User: The target is a DUF7793 domain-containing protein from a Flavobacteriales bacterium: MSAQRTIETRLATIELVRPDVVVIRYHEGIQFSTDGIAEVIASCERITDDPAFGVIGVLPNDGEMDLGAMQQEHSTAGFEHRVRAHALVASDGLFKRLTEIHYAYHPQPYEIRMFTSEQEAMAWVLTVLAK

The starting minibinder, 80 residues long, is: VSARIERIVDRMIEILGELPPHPVTGSPFANLTDERYLKFFRQVARQAIDEDPLFAGLSEEEKDALADEAAEVLLRRLRQ

Folding the sequences together gives this model.
Amino acid sequence: MSAQRTIETRLATIELVRPDVVVIRYHEGIQFSTDGIAEVIASCERITDDPAFGVIGVLPNDGEMDLGAMQQEHSTAGFEHRVRAHALVASDGLFKRLTEIHYAYHPQPYEIRMFTSEQEAMAWVLTVLAK
Amino acid sequence: VSARIERIVDRMIEILGELPPHPVTGSPFANLTDERYLKFFRQVARQAIDEDPLFAGLSEEEKDALADEAAEVLLRRLRQ
């Protein structure tokens, strides 16, 4: 297990809350970018030594969305081999609907769910990891 | 809602769904105010309009008016 419990990145604070659960706390007012996302991915992989882990993404309440930037290709491999559960925490129903549209087009090899509280998200992630 | 607006909104949903997958966050979207969502949806609507031969003869002002309406329709649909 890494001795490092948190890593600061441009987009988010990454926190290892269990050997097998990583929390990503996105900063307010961010703009998602290819480089920023790659930094988050690398930090999550570095902060935990566990071969399979869960991720809880706590989304900001403010930010920018730009269609052109969002359509840029991501060349990173992502977490698909190590991530078993991916929870998203957000309060707005519109974000949930948009995310549901996206996942209908992009089935993931792991379970993804949306929650309005971190406590519910953690409970679900732990259930998936215990399987 | 007119047939043209429905066509634009249907394509907007496809564009949103076709956005590149985000392997870390699970979602490329942010939690924004309705005003900021409308700004983003107008971008999506203009792409839907600009790529569609049915609308090729329209002025920029006509395209913007359709985009404004389509963005509002999509927001309402998602808020249901």
């Amino acid at each position: 297990m890494s001795a490092q419990r948190t890593i600061e990145t441009r987009l988010a604070t990454i926190e290892l809350v269990r050997p097998d659960v990583v929390v990503i706390r996105y900063h307010e007012g961010i703009q998602f970018s290819t480089d920023g996302i790659a930094e988050v991915i690398a930090s999550c992989e570095r902060i935990t030594d566990d071969p399979a882990f869960g991720v809880i993404g706590v989304l900001p309440n403010d930010g920018e969305m730009d269609l052109g930037a969002m359509q840029q290709e991501h060349s990173t491999a992502g977490f698909e081999h190590r991530v078993r559960a991916h929870a998203l925490v957000a309060s707005d129903g519109l974000f949930k609907r948009l995310t549901e549209i996206h996942y209908a087009y992009h089935p993931q090899p792991y379970e993804i769910r949306m929650f309005t509280s971190e406590q519910e998200a953690m409970a679900w992630v732990l259930t998936v990891l215990a399987k | 809602v007119s047939a043209r607006i429905e066509r634009i909104v249907d394509r907007m949903i496809e564009i949103l769904g076709e956005l590149p997958p985000h392997p870390v966050t699970g979602s490329p979207f942010a939690n924004l105010t309705d005003e900021r969502y409308l700004k983003f949806f107008r971008q999506v609507a203009r792409q839907a309009i600009d790529e569609d031969p049915l609308f090729a003869g329209l002025s920029e002002e006509e395209k913007d008016a359709l985009a404004d309406e389509a963005a509002e329709v999509l927001l309402r649909r998602l808020r249901q």

Where do they meet?

Expert: The binder's three helices and long loop face a site that includes the target's helical residues L67, M70, L94, F95, L98 and H102, with neighboring strands and loops. All structures and binding effects here are computed; no binder has been made or tested. Each round is compared with the reference, the best design so far.

User: In the binder's second helix, F40 touches target M65, L67 and M70, and F41 touches L98. Suppose F40->L + F41->W were present. Would predicted binding be poorer?

Expert: Yes, poorer, and no reliable pose emerges. Shrinking one ring while enlarging its neighbor may spoil the hydrophobic fit, but neither replacement can be blamed individually.

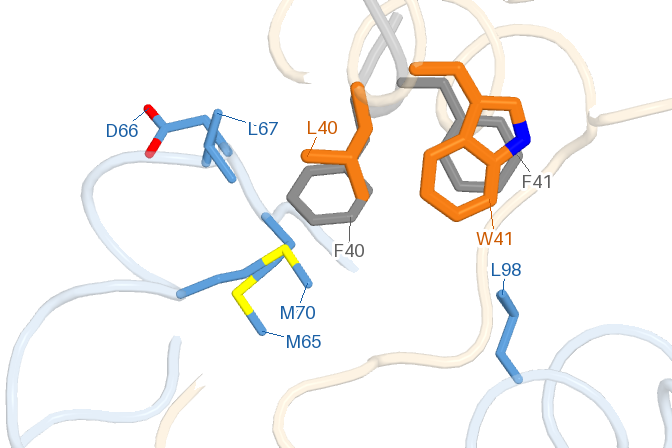
F40->L + F41->W beside M65, L67, M70 and L98, with old side chains gray, new ones orange and target residues blue. Dashes in these pictures mark polar contacts in a single prediction; the description keeps to bonds found in a majority of the models.

User: Binder loop residue P20 rests on target Q71. Is predicted binding preserved, improved or reduced following P20->W?

Expert: Preserved. Tryptophan also reaches target Q72 and E73, but these polar residues probably offer a large ring little reward. The starting design remains the reference.

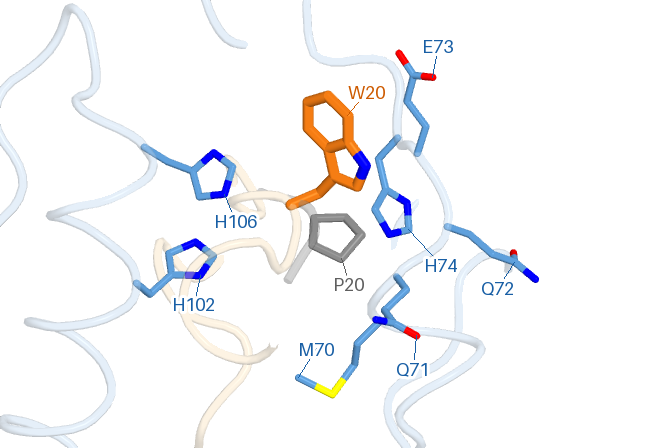
P20->W near target Q71, Q72 and E73.

User: L78, in the binder's third helix, contacts target L94 and L98. Claim: the L78->W variant and the reference bind about equally in the model. True or false?

Expert: True. The ring adds target R97 and I101, while binder L75 loses L94, so the changes may cancel. Leucine stays.

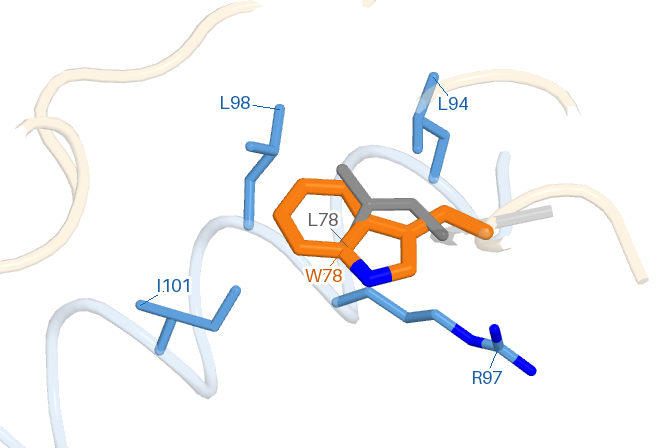
L78->W with target L94, R97, L98 and I101.

User: Binder loop residue P21 lies against target H106. Is the P21->Y variant expected to bind less or more avidly than the reference?

Expert: More avidly, so it becomes the reference. Tyrosine spreads across target H102, Y103, H106, Q108 and I112, and binder P23 gains a backbone hydrogen bond to H86. The ring likely covers a partly aromatic surface beyond proline's reach.

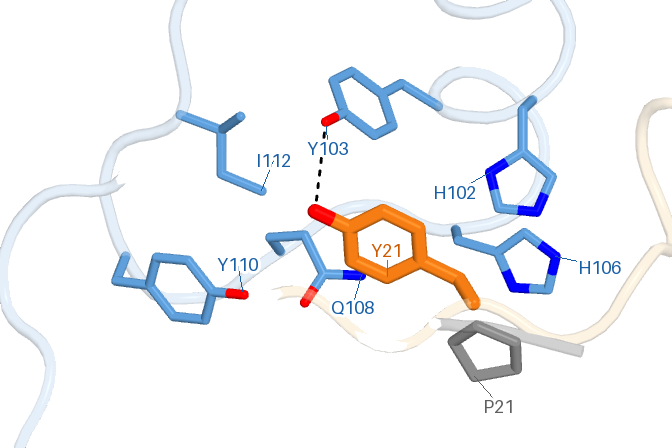
P21->Y among target H102, Y103, H106, Q108 and I112.

User: Next door, binder H22 touches target I41 and S75. With H22->N, would modelled binding be poorer?

Expert: No, about as good as before. Asparagine only grazes target H74 and H102, suggesting that histidine's contacts contribute little. The replacement is not kept.

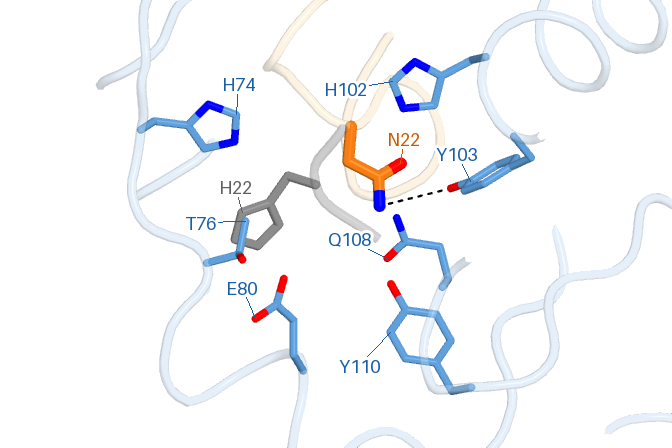
H22->N near target H74 and H102.

User: Binder loop residue L19 contacts target M70 and Q71, and its backbone hydrogen-bonds to H102 and H106. Binder L78 meets L94, R97 and L98. What happens to predicted binding following L19->A + L78->K?

Expert: It is greatly reduced, with no dependable pose. Alanine removes hydrophobic bulk, and lysine brings positive charge near the target's leucines and R97. Either could be responsible.

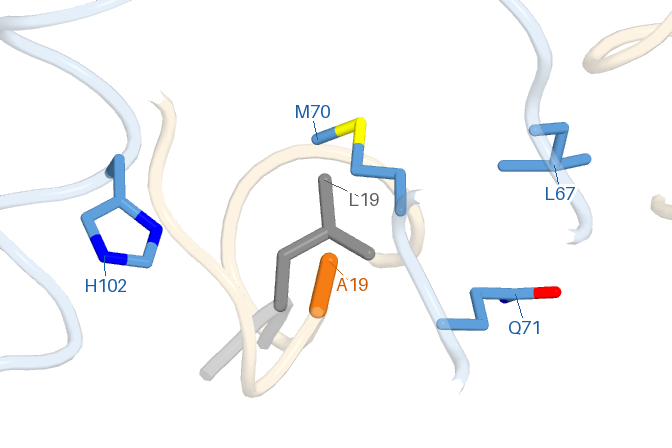
L19->A with target L67, M70, Q71 and H102.

User: T25, in the binder's loop, only brushes target Y26, F32, I37 and H86. Claim: T25->M leaves predicted binding about equal. True or false?

Expert: True. Methionine settles against target F32 and I37, but binder L19 and Y21 lose contacts around H102 and H106, perhaps offsetting that gain. Threonine stays.

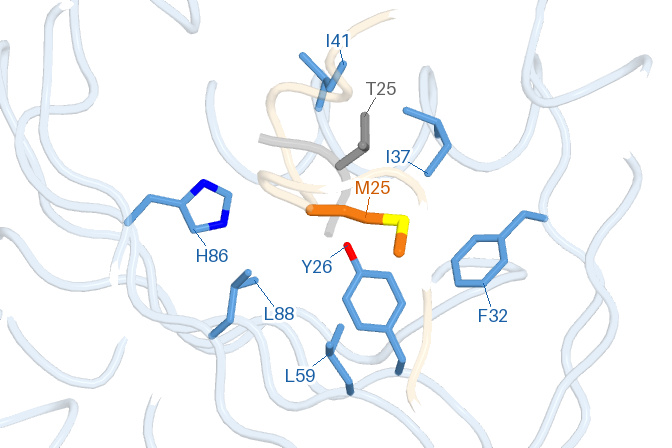
T25->M near target Y26, F32, I37 and H86.

User: Binder F40 sits against target M65, L67 and M70. Does F40->H bind less or more avidly than the reference in the prediction?

Expert: Less avidly. Histidine keeps only L67, and binder L32 and Y37 also lose M65. A smaller, polar ring probably suits this methionine-rich patch poorly.

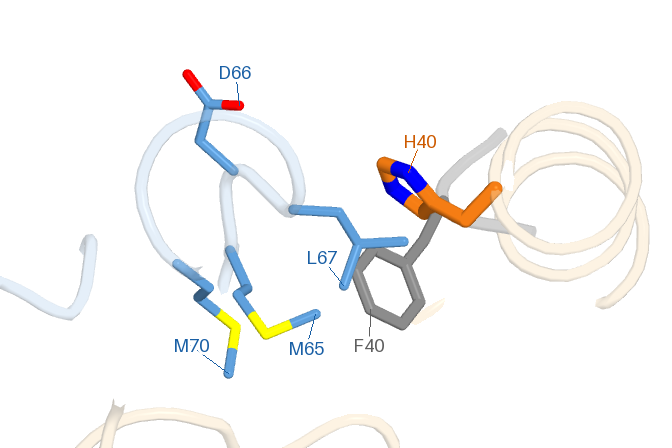
F40->H beside target M65, L67 and M70.

User: Binder Y21 covers target H102, Y103, H106, Q108 and I112. Suppose Y21->D were present. Would the expected binding be poorer?

Expert: Yes, poorer. Aspartate hydrogen-bonds to target H102 and Q108, but the broad packing disappears, along with binder P23's bond to H86. As with proline, a small side chain seems unable to match the ring's coverage.

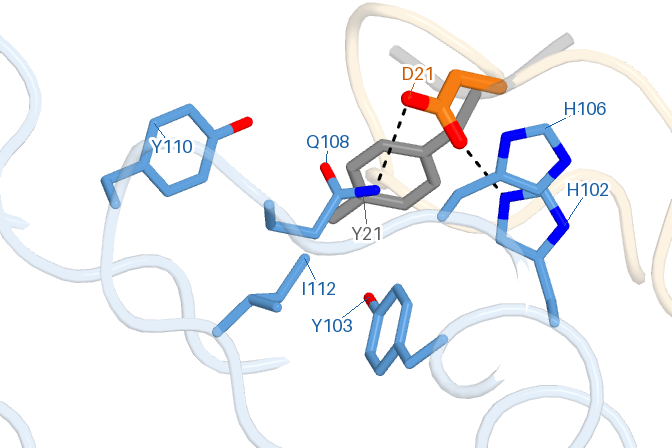
Y21->D with target H102, Y103, H106 and Q108.

User: Binder L19 nestles against target M70 and Q71, with backbone bonds to H102 and H106. Is modelled binding preserved, improved or reduced following L19->R alone?

Expert: Sharply reduced, with no trustworthy pose to inspect. A long, charged side chain plausibly cannot occupy leucine's place. The earlier pair containing L19->A is also consistent with a need for hydrophobic bulk here.

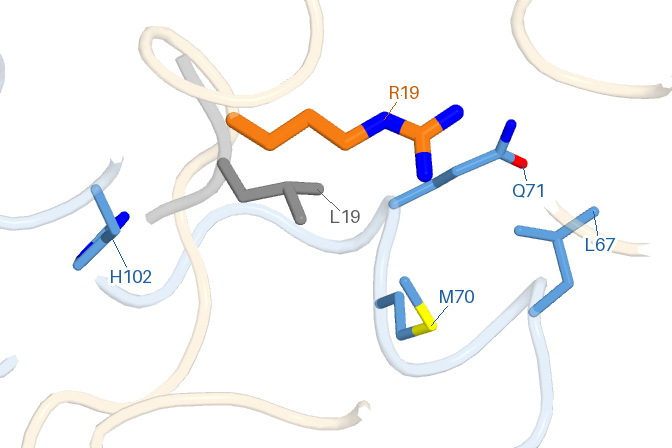
L19->R near target L67, M70, Q71 and H102.

User: Binder loop residue V24 touches target I41 and F79. Claim: V24->G and the reference are predicted to bind about equally. True or false?

Expert: False; the variant is predicted to bind better and becomes the reference. Glycine merely skims target F79, H86 and Y103, so the contacts do not explain the gain. Its backbone freedom may let the loop settle more comfortably.

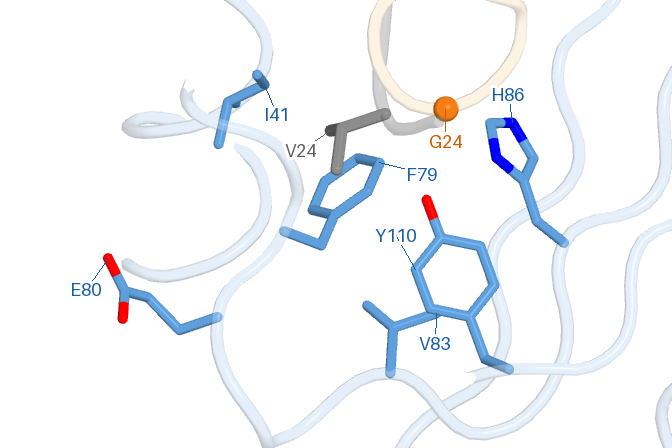
V24->G near target I41, F79 and H86.

User: E14, in the binder's first helix, grazes target Y105. Q47, in the second, touches L67 and hydrogen-bonds to Q71. Should E14->L + Q47->Y bind less or more avidly?

Expert: Less avidly, by prediction. Leucine meets target Y105 and tyrosine meets L67 and Q71, but the Q71 hydrogen bond goes, as does binder R36's salt bridge to E64. Those polar losses may matter, though the replacements' effects cannot be separated.

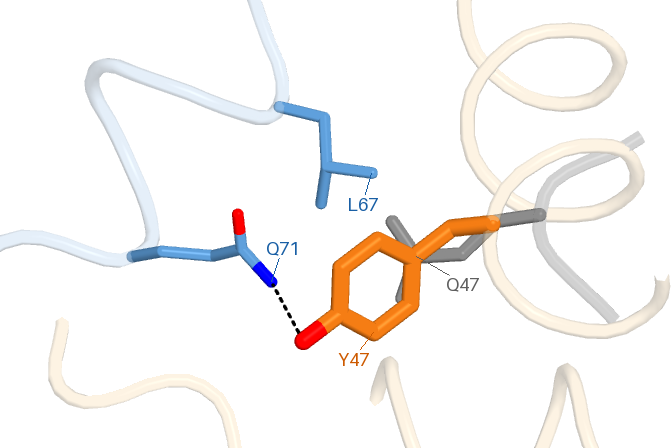
Q47->Y beside target L67 and Q71.

User: Y37, in the binder's second helix, contacts target M65, L94 and L98. Would Y37->L make a poorer binder in the model?

Expert: Yes, a poorer one. Leucine touches target L94 and F95 but gives up M65 and L98, and binder L75 loses L94. Tyrosine's longer reach probably bridges these hydrophobic surfaces.

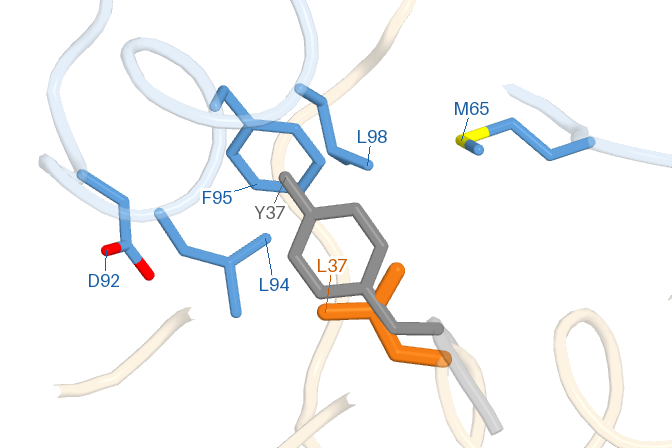
Y37->L with target M65, L94, F95 and L98.

User: Binder E14 has only slight contact with target Y105. Binder loop residue N31 touches N61 and hydrogen-bonds to P60's backbone. Is predicted binding preserved, improved or reduced following E14->Y + N31->Q?

Expert: Improved, and both enter the reference. Tyrosine lies against target Y105. Glutamine keeps asparagine's partners, adds hydrogen bonds to S91 and D92's backbone, and reaches A90 and F95. Binder Y37 also gains a hydrogen bond to D92. Aromatic packing and the longer amide could each help, but neither is isolated.

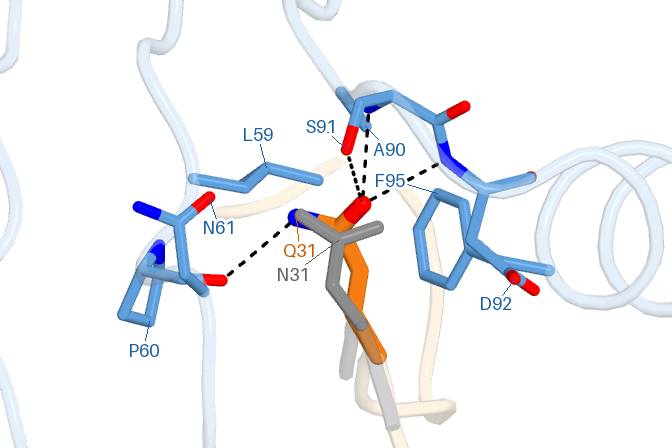
N31->Q among target P60, N61, A90, S91, D92 and F95.

User: I13, in the binder's first helix, lightly touches target I101 and Y105. Claim: I13->V is expected to bind about as well as the reference. True or false?

Expert: True. Valine rests on I101, so either branched hydrophobic residue seems adequate. Isoleucine stays.

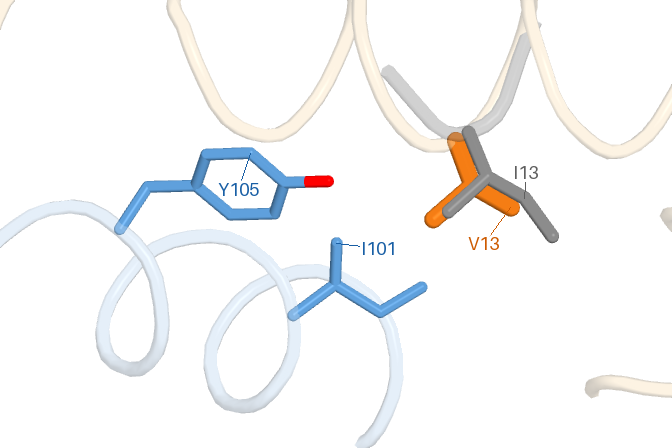
I13->V beside target I101 and Y105.

User: Binder T25 now contacts target Y26, F32 and L59, with a backbone hydrogen bond to Y26. Does T25->L bind less or more avidly in the prediction?

Expert: About equally, and it is not kept. Leucine retains Y26 and F32 but loses L59 and the hydrogen bond. As with methionine, extra hydrophobicity appears to bring no net benefit.

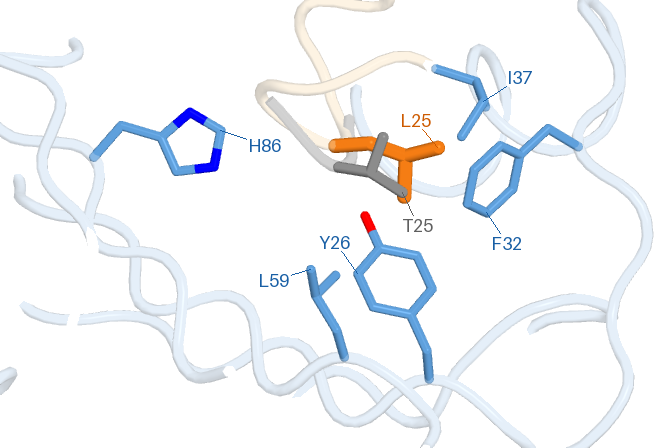
T25->L near target Y26, F32 and L59.

User: Binder loop residue L32 leans on target M65. Suppose L32->G were present. Would predicted binding be poorer?

Expert: No, about as good as before, so the reference stands. Glycine scarcely meets target N61 and D92, while binder Q31 gains a backbone hydrogen bond with G63, which may compensate.

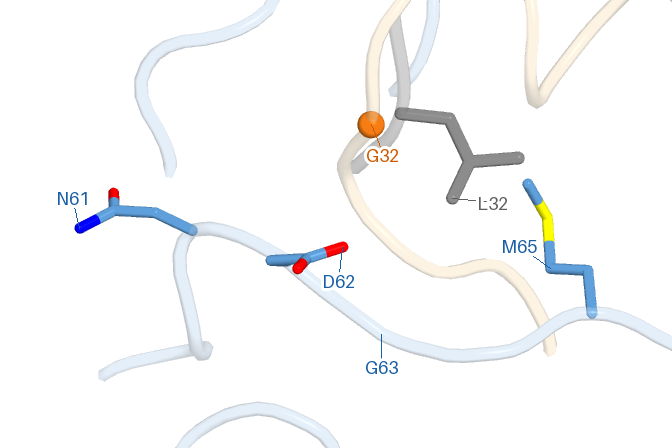
L32->G near target N61, G63 and M65.

User: Which design is best overall?

Expert: The one carrying E14->Y + P21->Y + V24->G + N31->Q, predicted with a confident interface to bind far better than the start: VSARIERIVDRMIYILGELPYHPGTGSPFAQLTDERYLKFFRQVARQAIDEDPLFAGLSEEEKDALADEAAEVLLRRLRQ

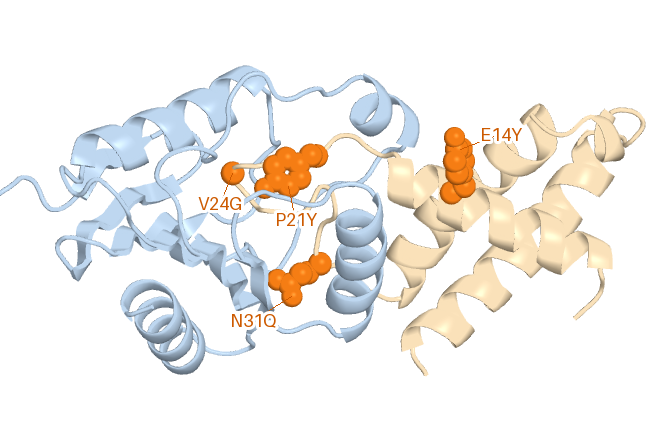
The final complex, with the target pale blue, the binder pale orange and side chains that differ from the start as orange spheres.

User: What does this target want from a binder?

Expert: The predictions favor large aromatics at binder positions 37 and 40, covering target M65, L67, M70, L94 and L98, and leucine at 19 against M70. In the loop, they favor tyrosine at 21 near target H102 and H106, and glycine at 24, whose backbone bonds to Y26 and H86 in the final model. Tyrosine at 14 and glutamine at 31 are supported only as a pair.

Binder F29 also packs extensively, and R36 and R79 form salt bridges to target D62 and D92, though none of them is varied. Positions 13, 20, 22, 25, 32 and 78 tolerate the single replacements tried, without predicted gain. The predictions argue against arginine at 19, aspartate at 21, leucine at 37 and histidine at 40, and against the pairs F40->L + F41->W, L19->A + L78->K and E14->L + Q47->Y.